The surface covered by this 63-residue minibinder is a mostly helical patch of an antibiotic biosynthesis monooxygenase from a Peptococcaceae bacterium, where nonpolar side chains lie among charged ones. All structures and binding outcomes here are predictions, with no measurements behind them.

The target sequence is: MVKLMVKVVIKQEGIEFFKNEFKNFIDETRKENGCISFQLFQDADNPKVFFVSEEWASQEHLENHQKSKHFLKMQEIEKDIRENLEIHRLTLVK

The starting binder sequence is: MLTLEERLTRRAERDLESIMRNRGYTEEEIKDPELRRRFIKVIVAIRRARLAAGESEEAVEAF

The two are predicted to dock like this:
Amino acid sequence: MVKLMVKVVIKQEGIEFFKNEFKNFIDETRKENGCISFQLFQDADNPKVFFVSEEWASQEHLENHQKSKHFLKMQEIEKDIRENLEIHRLTLVK
Amino acid sequence: MLTLEERLTRRAERDLESIMRNRGYTEEEIKDPELRRRFIKVIVAIRRARLAAGESEEAVEAF
């Protein structure tokens, strides 16, 4: 099982567009084999800051996700409106 | 005489389908009126913000 937490900072002008397109991206991602969970959170105090919580059954499933058409499309959209990206691979402590 | 907002909107409409294709949207999505309207709004908003930051009108057409 692979656990990711991704911090995405979006330009003010792109926040609503990002949220709408990301909902479609979530819907497609959740159909993938090996997608255990995939959720978007907005920081409660800073509307530009988002967190993507992801769980994949294996590293191979995650790699297949990163080659998918909906992933590549979302990457292109984010280039227009993203200010920052941080990817954290996590291990459970307790 | 067109206002800045009117010029930006017309230019976004001109560029819309090429921008959407370059982002990987399908022809069906490109024809979706709601998606087109939302995309035009974000293109105009980004270009306006770049103008306010000091870029020329010609420079911002590279969205």

On the target, Phe17, Ile77 and Ile81 supply hydrophobic surface, while Glu13, Glu21, Lys73, Glu76 and Asp80 supply charge. Each step swaps residues in the working design, the best binder so far, and is judged against it.

The first step changes phenylalanine 39 to leucine in the binder's third helix, where the ring rests on the target's Phe17. The variant's predicted grip is far looser than before. No reliable binding mode emerges, which suggests that leucine cannot replace the broad contact between aromatic rings.

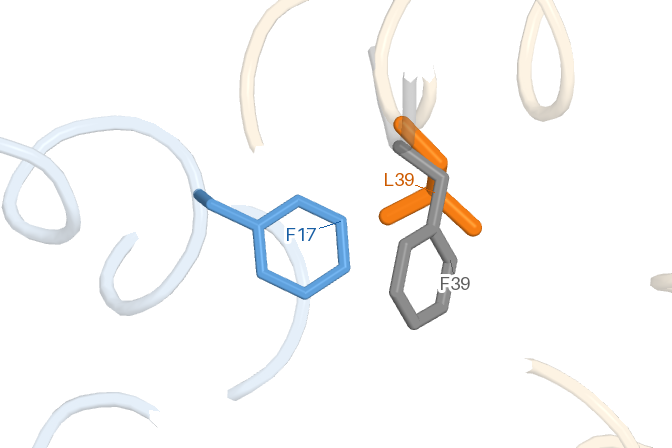
Phenylalanine 39 to leucine is overlaid on the earlier pose beside target Phe17, with the old side chain gray, the new one orange and the target blue. These views use one predicted model apiece and draw its polar contacts as dashes; the discussion ignores those that don't recur across predictions.

Valine 42 to glycine, a turn along the helix, alters another neighbor of the target's Phe17. The computed effect on binding is strongly negative. The binder has no dependable placement, probably because glycine both removes packing surface and loosens the helix.

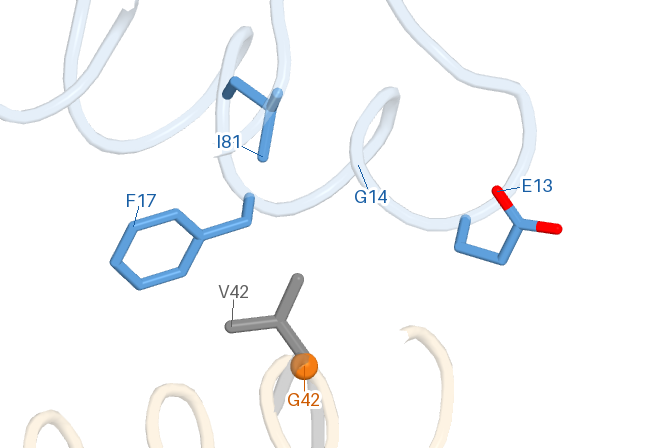
Valine 42 to glycine is overlaid on the earlier pose near target Glu13, Gly14, Phe17 and Ile81.

Arginine 38 to phenylalanine replaces a third-helix residue lying against the target's Asn20. The likely result is a large loss in predicted affinity. The complex becomes uncertain, and a rigid, nonpolar ring may be ill suited to this polar part of the site.

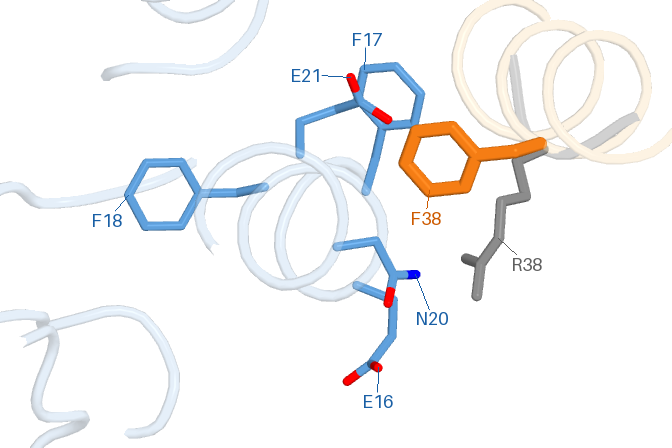
Arginine 38 to phenylalanine is overlaid on the earlier pose near target Phe17, Asn20 and Glu21.

The next step pairs asparagine 22 to arginine, in the first helix and grazing target Glu76, with alanine 45 to arginine, in the third and against target Glu13. The modelled grip is much weaker, with no settled pose. Although the charges look complementary, arginine may be too bulky where alanine fits; neither swap is tested alone.

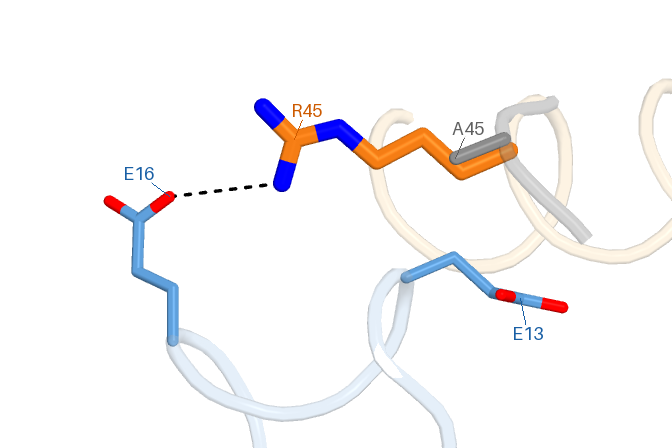
Alanine 45 to arginine is shown with target Glu13 and Glu16.

Tyrosine 25 to phenylalanine comes with leucine 35 to phenylalanine. The binder's Tyr25, in a loop, hydrogen-bonds to target Glu21 and lies against it, Lys73 and Ile77, while third-helix Leu35 only brushes target Phe17 and Glu21. The predicted effect is sharply negative, leaving the binder's position unresolved. Either the missing hydroxyl or the added bulk at position 35 could be responsible.

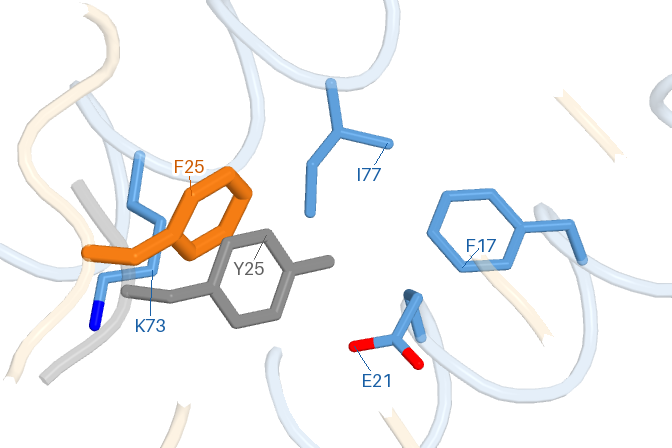
Tyrosine 25 to phenylalanine is shown with target Phe17, Glu21, Lys73 and Ile77.

Isoleucine 46 to leucine reshapes a third-helix residue that scarcely reaches target Glu13, Asp80 and Ile81. The prediction points to a gain in affinity. Leu46 settles against Glu13 and Ile81, perhaps because branching farther from the backbone suits the helix and the available space, although the binder's Arg23 loses its packing with target Asp80. The swap joins the working design.

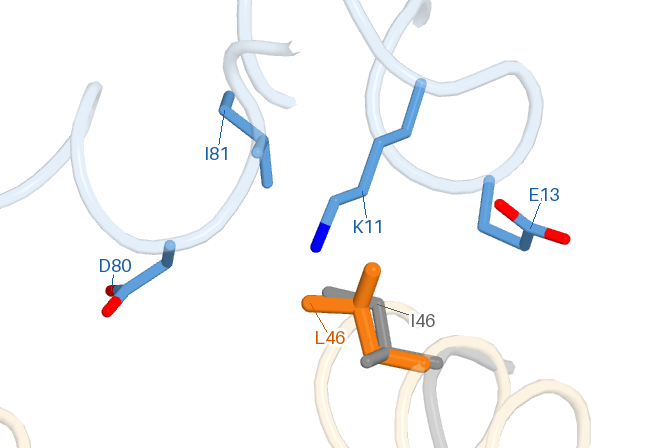
Isoleucine 46 to leucine is shown with target Lys11, Glu13, Asp80 and Ile81.

Glycine 24 to leucine and tyrosine 25 to tryptophan alter the loop, where the glycine skims target Lys73 and the tyrosine bonds to target Glu21. The expected grip is far looser, and no convincing complex forms. The loop may need glycine's flexibility, tyrosine's size and hydroxyl, or both.

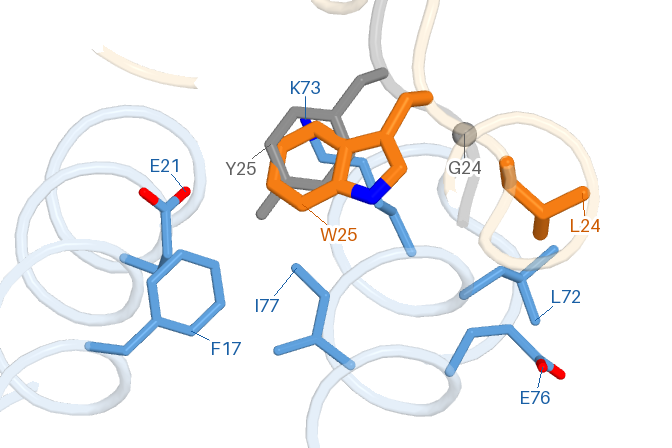
Glycine 24 to leucine and tyrosine 25 to tryptophan appear with target Glu21, Lys73 and Ile77.

Phenylalanine 39 to tyrosine and valine 42 to leucine both change residues facing target Phe17. Their computed effect on binding is positive. Both keep that contact and Leu42 also reaches target Ile81, while the binder's Leu46 eases off Ile81 and its Arg38 off Phe17. Retaining a ring while lengthening its neighbor plausibly covers the hydrophobic patch better, but the credit belongs to the pair. Both are carried forward.

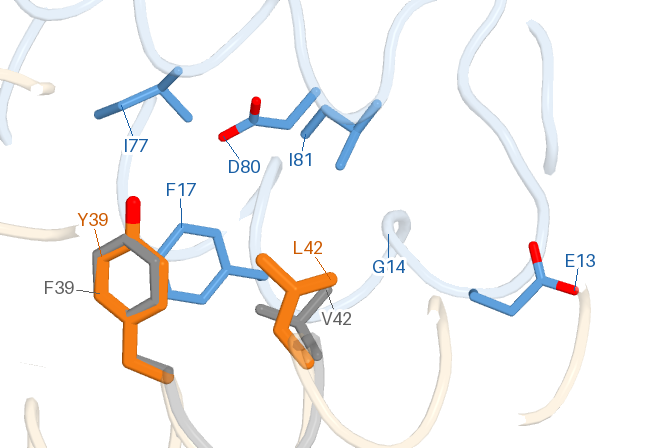
Phenylalanine 39 to tyrosine and valine 42 to leucine appear with target Phe17, Ile77, Asp80 and Ile81.

Asparagine 22 to tyrosine, at the fringe of target Glu76, accompanies glutamate 29 to isoleucine, at a second-helix salt bridge to target Lys73. This reads as a large loss in predicted affinity. No trustworthy pose remains; removal of the charge pair is a reasonable explanation, though the tyrosine may contribute.

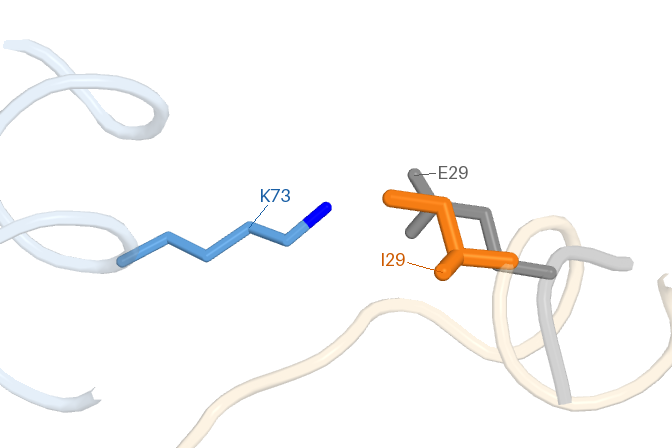
Glutamate 29 to isoleucine is overlaid on the earlier pose beside target Lys73.

Leucine 42 to valine and leucine 46 to asparagine come next. The former leucine spans target Phe17 and Ile81, and the latter now only grazes target Lys11, Glu13, Asp80 and Ile81. The modelled grip is much looser. Val42 keeps both partners, Asn46 hydrogen-bonds to Lys11 and the backbone of Asp80, and the binder's Tyr39 also bonds to Asp80. However, binder Ala49 and Phe63 lose their packing against Glu13 and Asp80, respectively. The new hydrogen bonds may not repay the lost packing and the cost of shedding water.

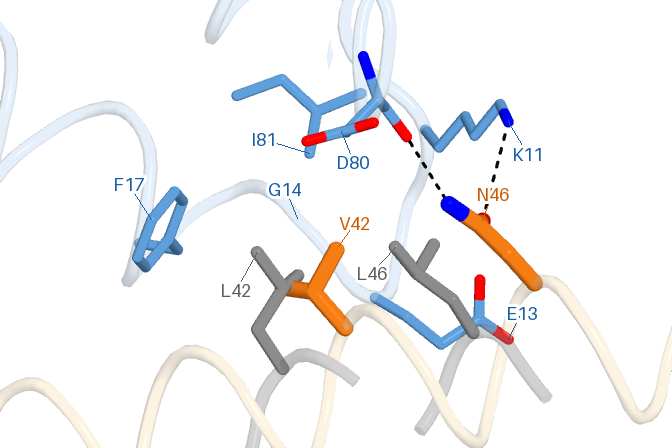
Leucine 42 to valine and leucine 46 to asparagine appear with target Lys11, Phe17, Asp80 and Ile81.

Arginine 23 to serine changes a first-helix residue that lies along target Glu76, Ile77 and Asp80, forming a salt bridge with the aspartate. The predicted effect is strongly negative. Serine hardly reaches target Lys73 and Glu76, and binder Ala49 leaves target Glu13. Arginine's length and charge both seem to matter on this acidic stretch.

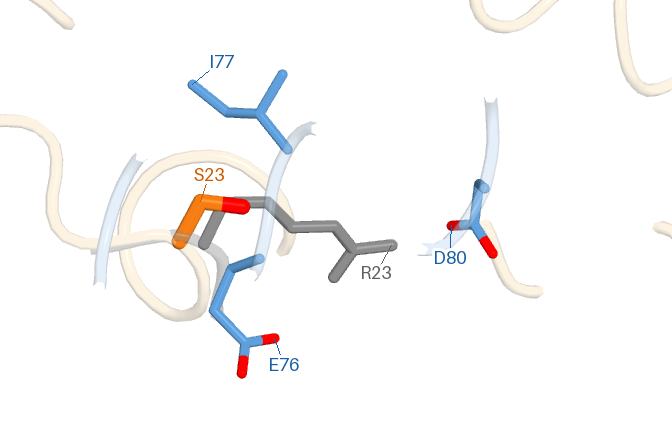
Arginine 23 to serine is shown with target Glu76, Ile77 and Asp80.

Tyrosine 39 to phenylalanine and leucine 42 to isoleucine revisit the pair covering target Phe17 and Ile81. The calculation indicates a loss in affinity. Both positions retain their partners, and binder Leu46 regains Ile81, so the contacts do not explain the decline.

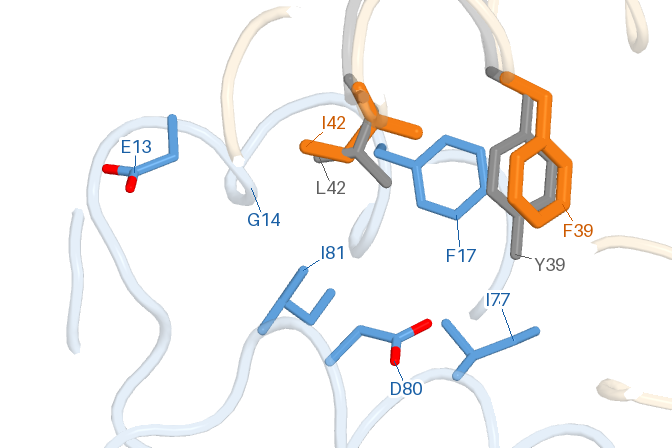
Tyrosine 39 to phenylalanine and leucine 42 to isoleucine appear with target Phe17, Asp80 and Ile81.

Tyrosine 25 to leucine, facing target Glu21, Lys73 and Ile77, is combined with phenylalanine 63 to tyrosine, at the chain end resting on target Asp80. The predicted grip is far weaker. Leu25 keeps only Lys73 and Tyr63 finds no stable partner, though binder Arg38 regains target Phe17. The lost hydrogen bond and ring at position 25 are the likelier cause, but are not isolated.

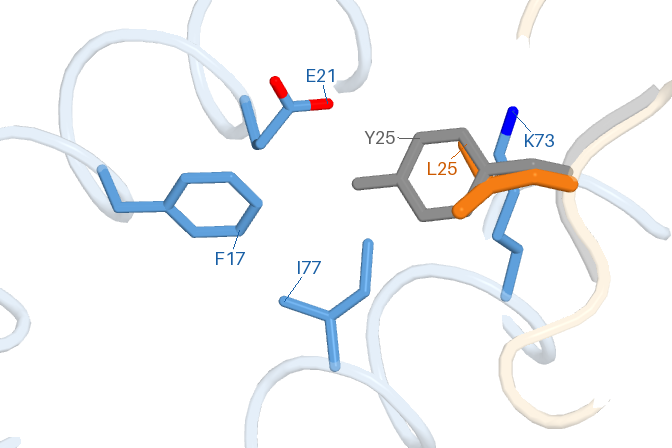
Tyrosine 25 to leucine is shown with target Phe17, Glu21, Lys73 and Ile77.

Leucine 42 to valine and leucine 46 to isoleucine restore starting residues, one over target Phe17 and Ile81, the other lightly touching the patch's edge. The computed effect is heavily negative. Val42 reaches only Phe17 and Ile46 stays peripheral; binder Arg38 gains Phe17, but binder Ala49 loses target Glu13. Together, the leucines appear to fit better than these residues, which branch near the backbone.

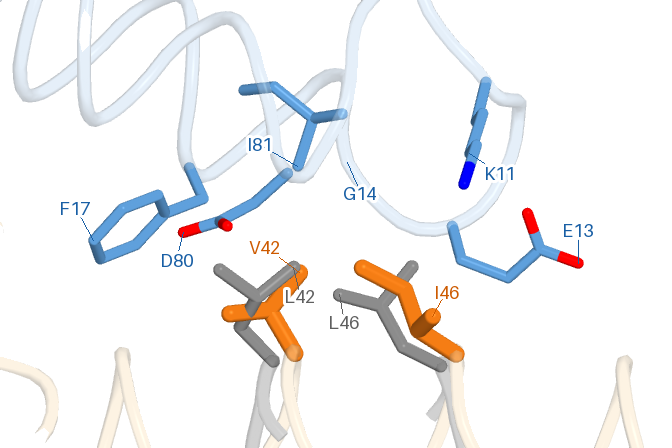
Leucine 42 to valine and leucine 46 to isoleucine appear with target Glu13, Phe17 and Ile81.

Phenylalanine 63 to valine changes only the terminal residue against target Asp80. There is probably no real difference in predicted affinity, and the working design keeps phenylalanine. Valine makes no lasting contact, implying that the terminal ring contributes little.

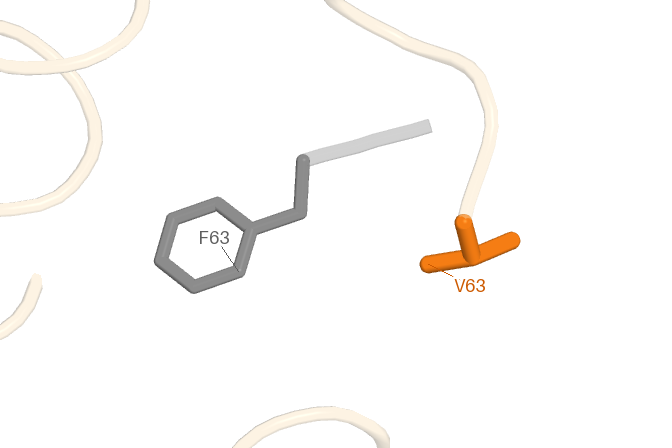
Phenylalanine 63 to valine is shown with the old binder overlaid on the new pose and no target residue close enough to draw.

Tyrosine 39 to valine and phenylalanine 63 to tyrosine alter residues resting on target Phe17 and Asp80, respectively. The expected grip is much looser. Val39 still meets Phe17, now joined by binder Arg38, while Tyr63 only skims Asp80. Since the terminal contact seems dispensable, the missing ring at position 39 is the stronger suspect, although Tyr63 is never tested alone.

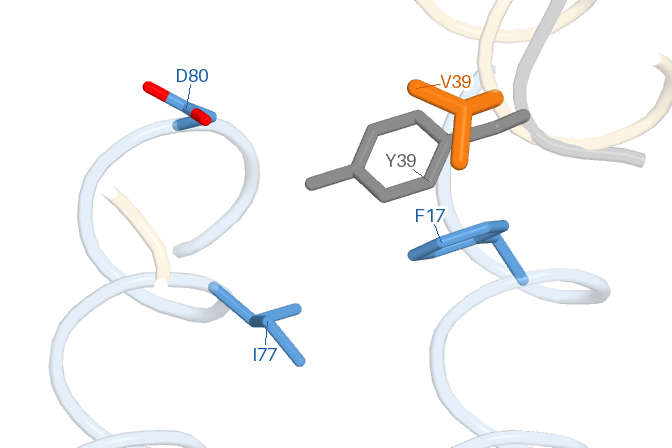
Tyrosine 39 to valine is shown with target Phe17, Ile77 and Asp80.

Arginine 23 to proline returns to the residue lying across target Glu76 and Ile77 and paired with Asp80. The likely outcome is a large loss in computed affinity. The binder cannot be placed reliably, presumably because proline removes the salt bridge and may also distort the first helix.

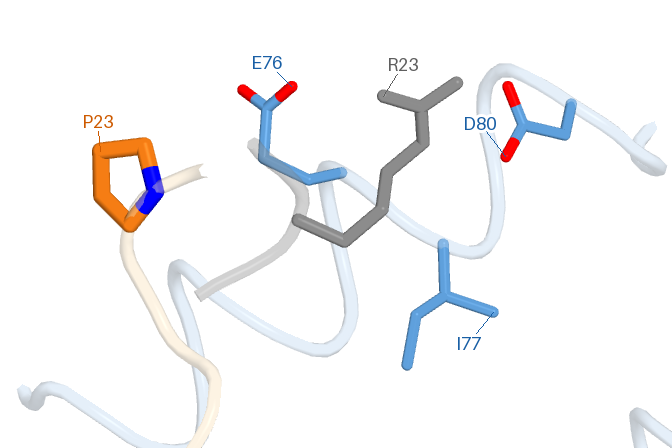
Arginine 23 to proline is overlaid on the earlier pose near target Glu76, Ile77 and Asp80.

The best design overall carries phenylalanine 39 to tyrosine, valine 42 to leucine and isoleucine 46 to leucine. Its interface is confidently modelled, and it is predicted to bind far better than the start.

Its sequence is: MLTLEERLTRRAERDLESIMRNRGYTEEEIKDPELRRRYIKLIVALRRARLAAGESEEAVEAF

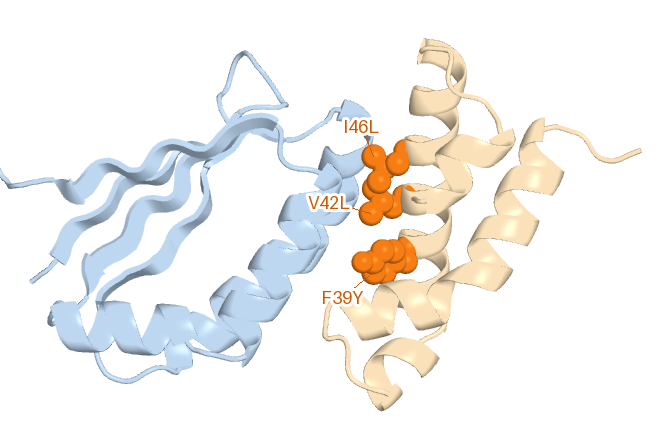
The whole complex shows the target in pale blue and the binder in pale orange, with side chains that differ from the start as orange spheres.

Against this target, the predictions favor a helix that covers Phe17 and Ile81 with an aromatic residue at binder position 39 and leucine at 42, best as the tyrosine and leucine pair, supported by leucine at 46. Around that center they favor matched polar partners: binder Arg23 for target Asp80, Tyr25 for Glu21, Glu29 for Lys73, and Arg38, which lies against Asn20 and in the best design forms a salt bridge with Glu21. Small alanines at binder positions 45 and 49 sit against target Glu13, while position 63 tolerates valine. The case for Tyr25, Glu29 and Ala45 rests on paired swaps and is less certain, and Ala49 is untested. The predictions disfavor losing the ring at 39, shrinking 42, replacing either interface arginine with the uncharged residues tried, and trading the leucines' packing for additional hydrogen bonds.